Side-chain choices for a nanobody against a BrnT family toxin

The target is a bacterial toxin of the BrnT family. Its binding site combines a helix and the loop that follows it with neighbouring strands.

Target sequence: MIYEWDKAKRLKNIAKHELDFVDADLVFESLEKVTVEVTRAIDKEIRYADFAKVKGKILKFVYTMRKKRIRCISFRIASQNERKCYEKAKNS

The binder is a 116-residue nanobody with this starting sequence: QLQLVESGGGLVQAGGSLRLSCTASGSILGAGWFRQGPGKEREFVAVITGSGGSTYYVDSVKGRFTISRDNAKNTLYLQMNSLKSEDTAVYYCAARTRGDIRAVYWGKGTRVTVSS

Modelled complex:
Amino acid sequence: MIYEWDKAKRLKNIAKHELDFVDADLVFESLEKVTVEVTRAIDKEIRYADFAKVKGKILKFVYTMRKKRIRCISFRIASQNERKCYEKAKNS
Amino acid sequence: QLQLVESGGGLVQAGGSLRLSCTASGSILGAGWFRQGPGKEREFVAVITGSGGSTYYVDSVKGRFTISRDNAKNTLYLQMNSLKSEDTAVYYCAARTRGDIRAVYWGKGTRVTVSS
Repeated sequence: MIYEWDKAKRLKNIAKHELDFVDADLVFESLEKVTVEVTRAIDKEIRYADFAKVKGKILKFVYTMRKKRIRCISFRIASQNERKCYEKAKNS
Repeated sequence: QLQLVESGGGLVQAGGSLRLSCTASGSILGAGWFRQGPGKEREFVAVITGSGGSTYYVDSVKGRFTISRDNAKNTLYLQMNSLKSEDTAVYYCAARTRGDIRAVYWGKGTRVTVSS
């Protein structure tokens, strides 16, 4: 797998969320992740969000895929509602 | 269909060490170990990413267990030191492949018994 990103978006994500795209493999490759489609009406490509517990926190990684490339879009701590949804999905 | 085969389980005294191995039939991405103790649910133990640069452990094994991999051999390892009776479980290897972003493949498990 090859992870790729826009350098300016990487820096903005670090500034806003204190998470770096270089660590998104911990979520994408997680053995307990939940993956959902999060494509918006205006998107030209299908978007996915992966949720996984990492170091005691539920993280959300949003990306698109082309063949073997993973394009990083955003990477942040999941909201309280998203955390509750993750826990329900893992328990069902 | 990816196949995973664990080995290295056995009987060991508390304070002892074991090394578990998991051989995959093909190339793997994120891979890790889970365990299921008597009367308990299966729990996460450790994971390592495809590059081998990132690892994560459940708190109860930090400093005692080390996950590693040899990508040339498609093999995952778990070095277990300072074993406690609480570590008694069936240990399962699990892995993801490139072909399916949602699928996790599981081994059949190897039994570890820690006696006092």

The site centres on target residues D25 to K33. Numbering runs sequentially along each chain, not by an antibody scheme. Every structure and binding effect here is computed, not measured. Each variant is compared with the working design, the best so far.

Is it true that Y56Q binds more poorly than the starting design? No, predicted binding is far stronger, and this becomes the working design. Just after the binder's CDR2 loop, tyrosine rests against target V54 and K55, whereas glutamine only grazes K53 and K55. Binder L29 also moves from target M1 to I2, F28 and E29, so removing the ring may let the nanobody settle better.

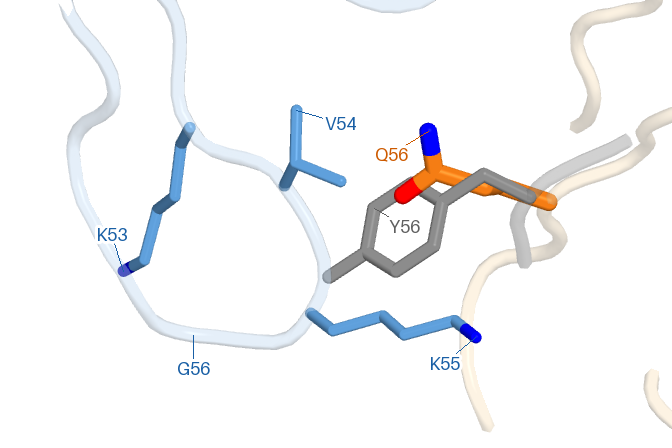
Y56Q is shown with the old side chain gray, the new one orange, and target K53, V54 and K55 blue. Dashes in these pictures mark polar contacts in a single prediction; the text counts only contacts that most of the models share.

What is the verdict on R98L? It is predicted to help, and is carried forward. In CDR3, arginine lies against target I2 and K68, while leucine nestles among F28, M65, K68 and I70. A hydrophobic side chain probably suits this largely nonpolar patch, and it removes a positive charge beside the lysine.

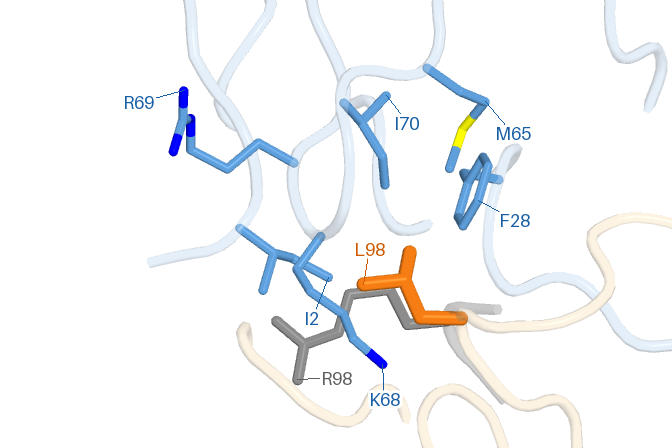
R98L is shown with target I2, F28, M65, K68 and I70.

Is I28T worse at binding than the working design? No, the predictions are comparable, and isoleucine stays. Neither side chain at this CDR1 position keeps steady contact with the target, which may explain the indifference.

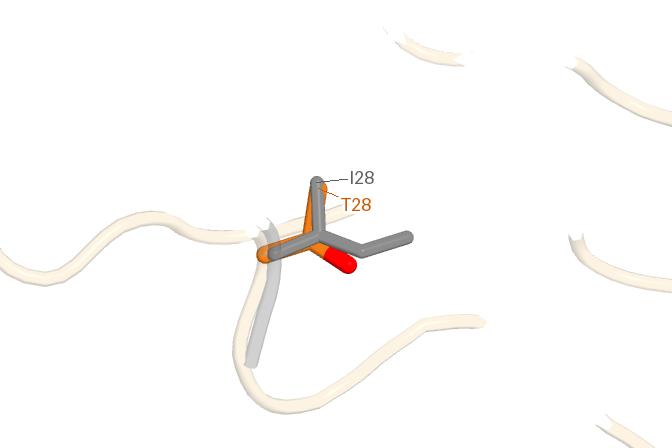
I28T is shown, with no target residue near enough to draw.

Does G30N bind less well? Yes, far less well in the prediction. This CDR1 glycine hydrogen-bonds through its backbone to target E29, and so close an approach may leave no room for a side chain. The variant cannot be placed reliably, so that reason is tentative.

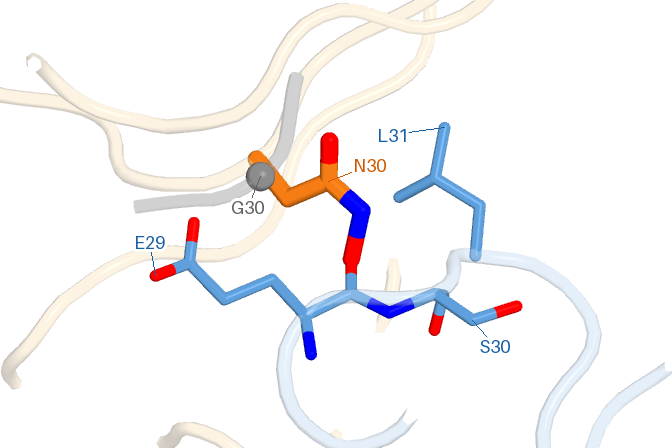
G30N is shown with target E29, S30 and L31.

Suppose you need a binder at least as good as the working design: does S51K clear that bar? Yes, it is predicted to match it, though a tie leaves serine in place. In CDR2, serine skims target D25. Lysine contacts target Y3 and D25 and gains hydrogen bonds involving V22 and E29, yet these additions bring no clear advantage.

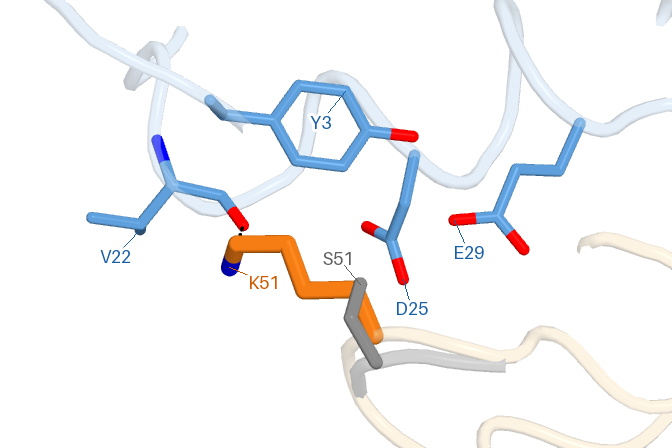
S51K is shown with target Y3, V22, D25 and E29.

Would A94F be a gain or a loss? A large predicted loss. Alanine, at the base of CDR3, lightly touches target L31. A bulky ring may crowd that spot, although the variant has no dependable bound structure to confirm it.

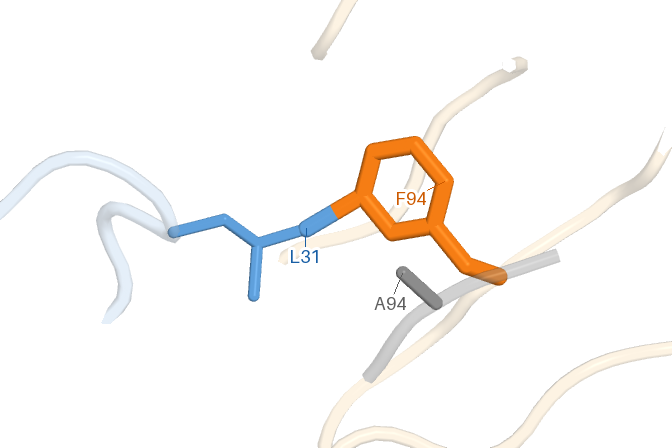
A94F is shown with target L31.

Would a colleague be justified in expecting L98Y to weaken binding? Yes, computed binding is far poorer. Tyrosine hydrogen-bonds to target K68 and reaches M1, but gives up leucine's contacts with F28, M65 and I70. The larger, more polar side chain apparently fits this patch badly.

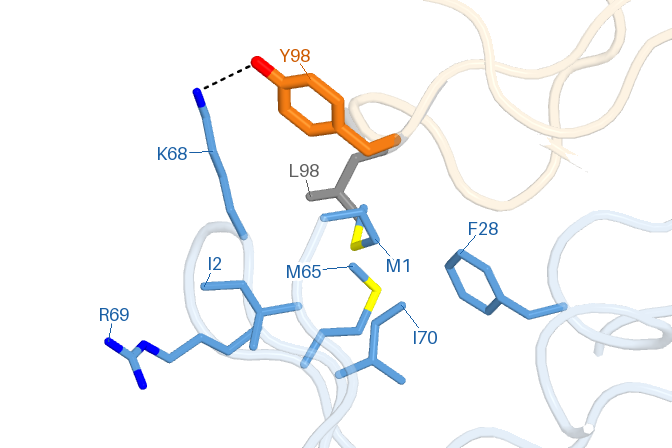
L98Y is shown with target M1, F28, M65, K68 and I70.

How should we judge T49K? As detrimental, by prediction. This CDR2 threonine only brushes target D25, L26 and E29, while lysine forms a salt bridge with D25 and leans on L26. Those contacts look favorable and do not explain the loss.

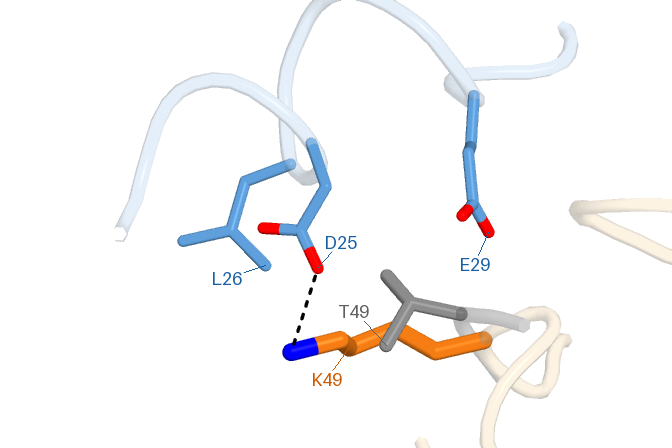
T49K is shown with target D25, L26 and E29.

Is R96K a worse binder than the working design? Yes, it is modelled as worse. This CDR3 arginine lies along target E29, S30, L31 and K33 and hydrogen-bonds to the S30 backbone. Lysine keeps the charge but loses both interactions with S30, suggesting that arginine's broad guanidinium group matters.

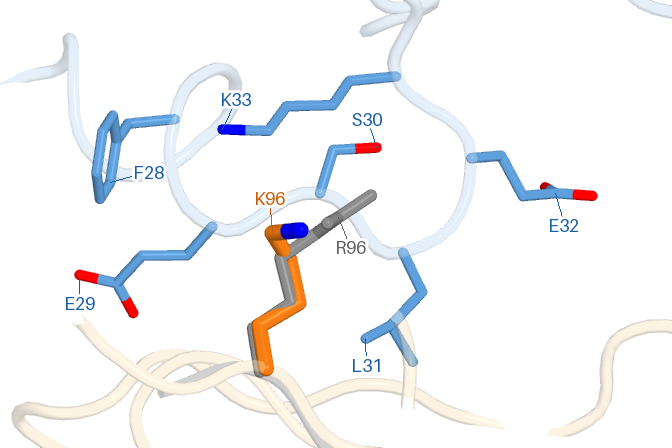
R96K is shown with target E29, S30, L31 and K33.

Does L29D bind the target less well? Yes, it is expected to bind far less well. The CDR1 leucine covers target I2, F28 and E29, whereas aspartate retains only E29, which is also negative. Binder L98 loses target F28 and M65 too, so repulsion and lost packing probably both contribute.

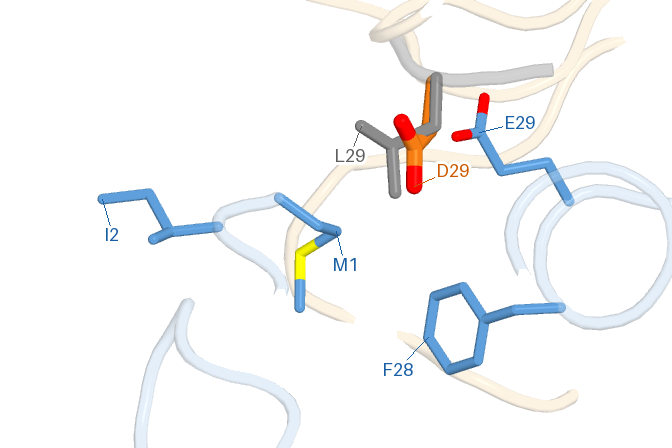
L29D is shown with target I2, F28 and E29.

Does R96N at least equal the working design? No, its predicted binding falls far short. Asparagine touches target L31 and hydrogen-bonds to the E29 backbone, but seems too short to replace arginine at target S30 and K33. Binder G30 also loses its hydrogen bond, and binder L29 and L98 both leave target F28.

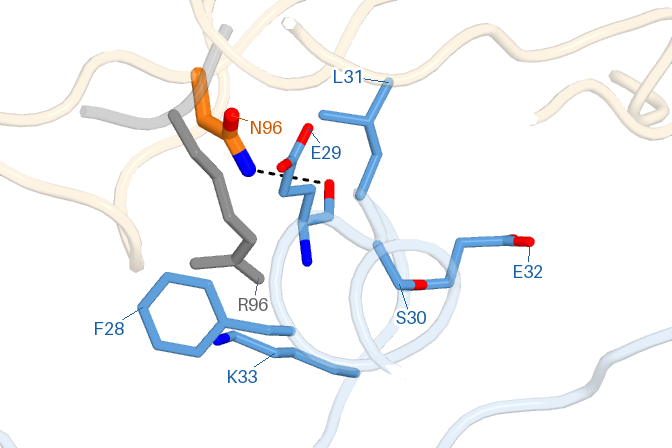
R96N is shown with target F28 through K33.

Would R96Y strengthen or weaken binding? It is predicted to weaken it greatly. No trustworthy placement emerges, so the new contacts are unknown. A rigid ring plausibly cannot follow arginine's path to the backbone of target S30.

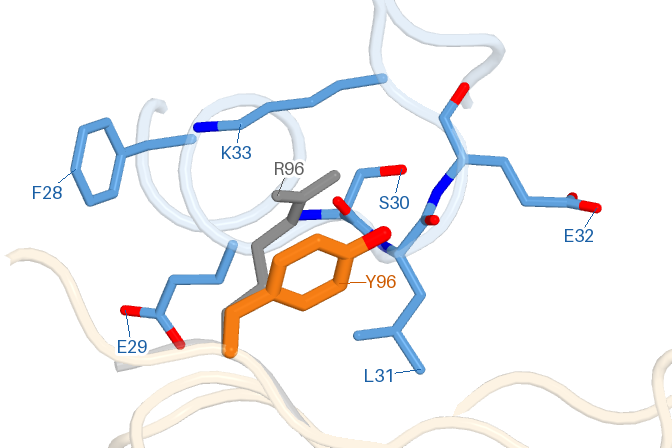
R96Y is laid onto the working design's pose, with target F28 through K33.

Is it fair to suspect that V104I binds more poorly? Yes, the prediction agrees. Both side chains, near the end of CDR3, press against target L31. The contacts do not explain the difference, though the extra carbon may fit awkwardly.

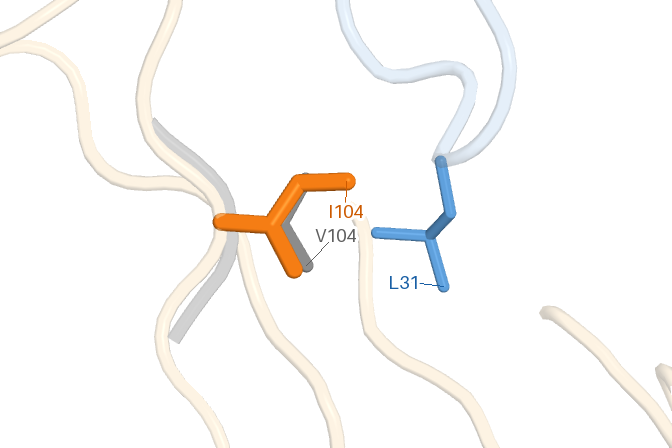
V104I is shown with target L31.

What is the verdict on T49N? Its predicted effect is neutral, so threonine remains. Asparagine replaces glancing contacts with a hydrogen bond to target D25 and packing against L26. As with lysine here, engaging D25 brings no evident reward.

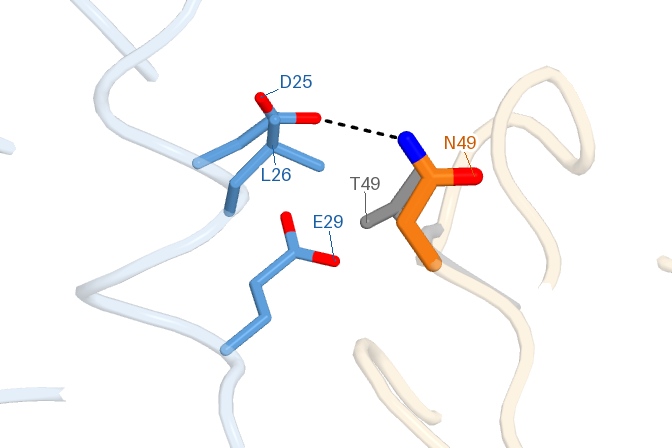
T49N is shown with target D25, L26 and E29.

Is G32S worse at binding? Yes, far worse as computed. Just after CDR1, glycine and serine alike only graze target L31, while binder I101 loses its contact with target Y63. That hardly explains so large a drop, though tight space or backbone geometry may favor glycine.

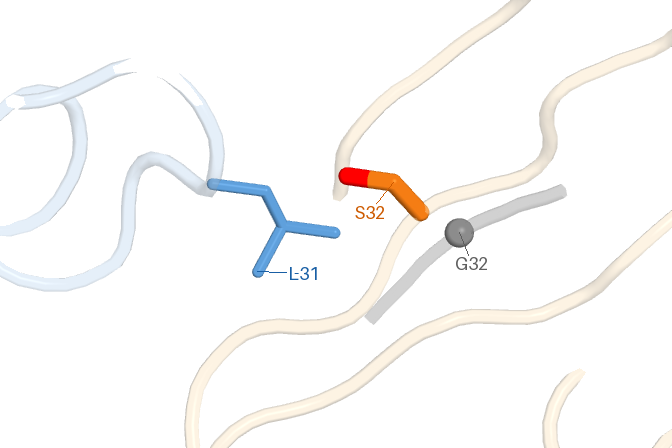
G32S is shown with target L31.

Does L98D bind less well than the working design? Yes, modelled binding is much weaker. Aspartate abandons leucine's nonpolar patch and scarcely reaches target K68, despite their opposite charges. Binder L29 and I101 also lose target F28, suggesting that leucine helps hold this hydrophobic cluster together.

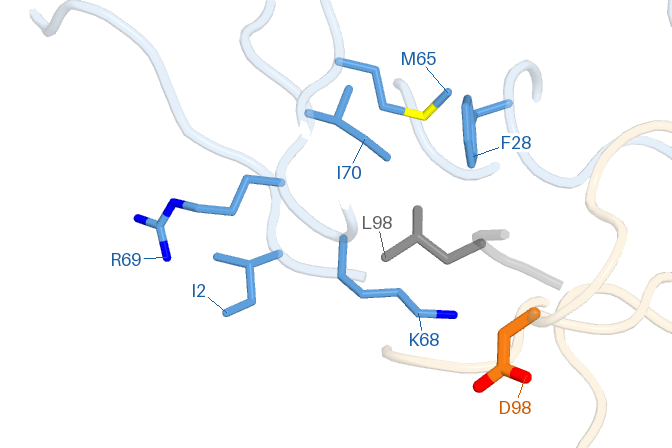
L98D is shown with target F28, M65, K68 and I70.

Does V104A meet the working design's standard? No, it is predicted to fall short. Alanine keeps only faint contact with target L31, and new contacts to that leucine from binder A94 and R96 apparently do not compensate. With isoleucine also worse, valine seems the best-fitting size.

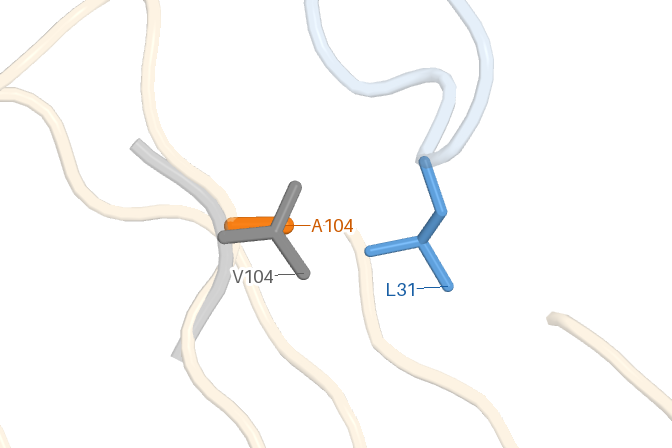
V104A is shown with target L31.

Would R102Y be a gain or a loss? A predicted gain, and the edit is kept. Both side chains at this CDR3 position rest on target T35. Neighbouring binder I101 now reaches T35 too, while losing target Y63 and its backbone hydrogen bond to K33. An uncharged ring may seat the loop better on this strand, but the contacts do not settle the cause.

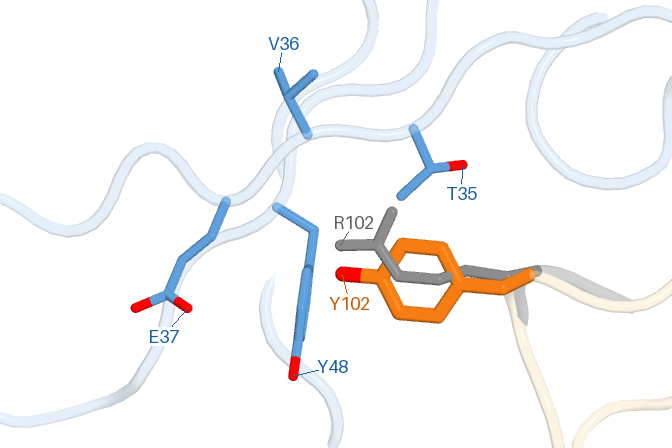
R102Y is shown with target T35, V36, E37 and Y48.

The best design overall is Y56Q+R98L+R102Y, predicted to bind far better than the start, with a confidently modelled interface.

Final sequence: QLQLVESGGGLVQAGGSLRLSCTASGSILGAGWFRQGPGKEREFVAVITGSGGSTQYVDSVKGRFTISRDNAKNTLYLQMNSLKSEDTAVYYCAARTLGDIYAVYWGKGTRVTVSS

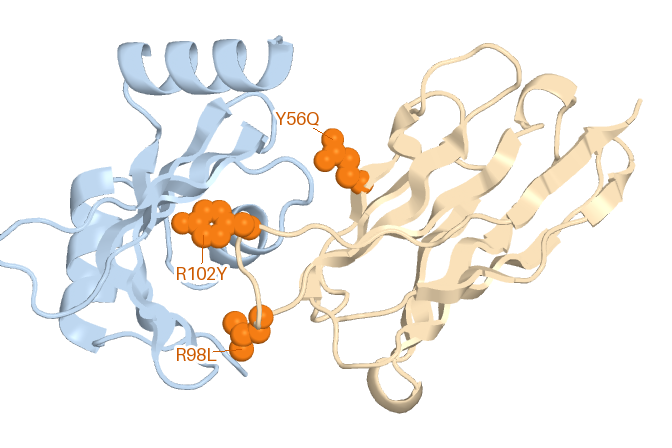
The whole final complex is shown with the target pale blue, the binder pale orange, and side chains changed from the start as orange spheres.

For this target, the predictions favor hydrophobic cover around its F28, supplied by binder L29, L98 and I101, and around its L31, supplied by binder F34, V47 and V104. They also favor arginine at binder 96, reaching the backbone of target S30, and backbone hydrogen bonds from binder G30 and G50 to target E29. Binder F34, V47, G50 and I101 are never varied, so their roles rest on modelled contacts alone.

Elsewhere on the binder, the predictions prefer glutamine to tyrosine at 56 and tyrosine to arginine at 102, and they tolerate I28T, T49N and S51K. They argue against enlarging G30, G32 or A94, resizing V104, replacing R96, or placing aspartate at 29 or 98, tyrosine at 98 or lysine at 49. On this surface, they reward close nonpolar fit more than added hydrogen bonds or salt bridges.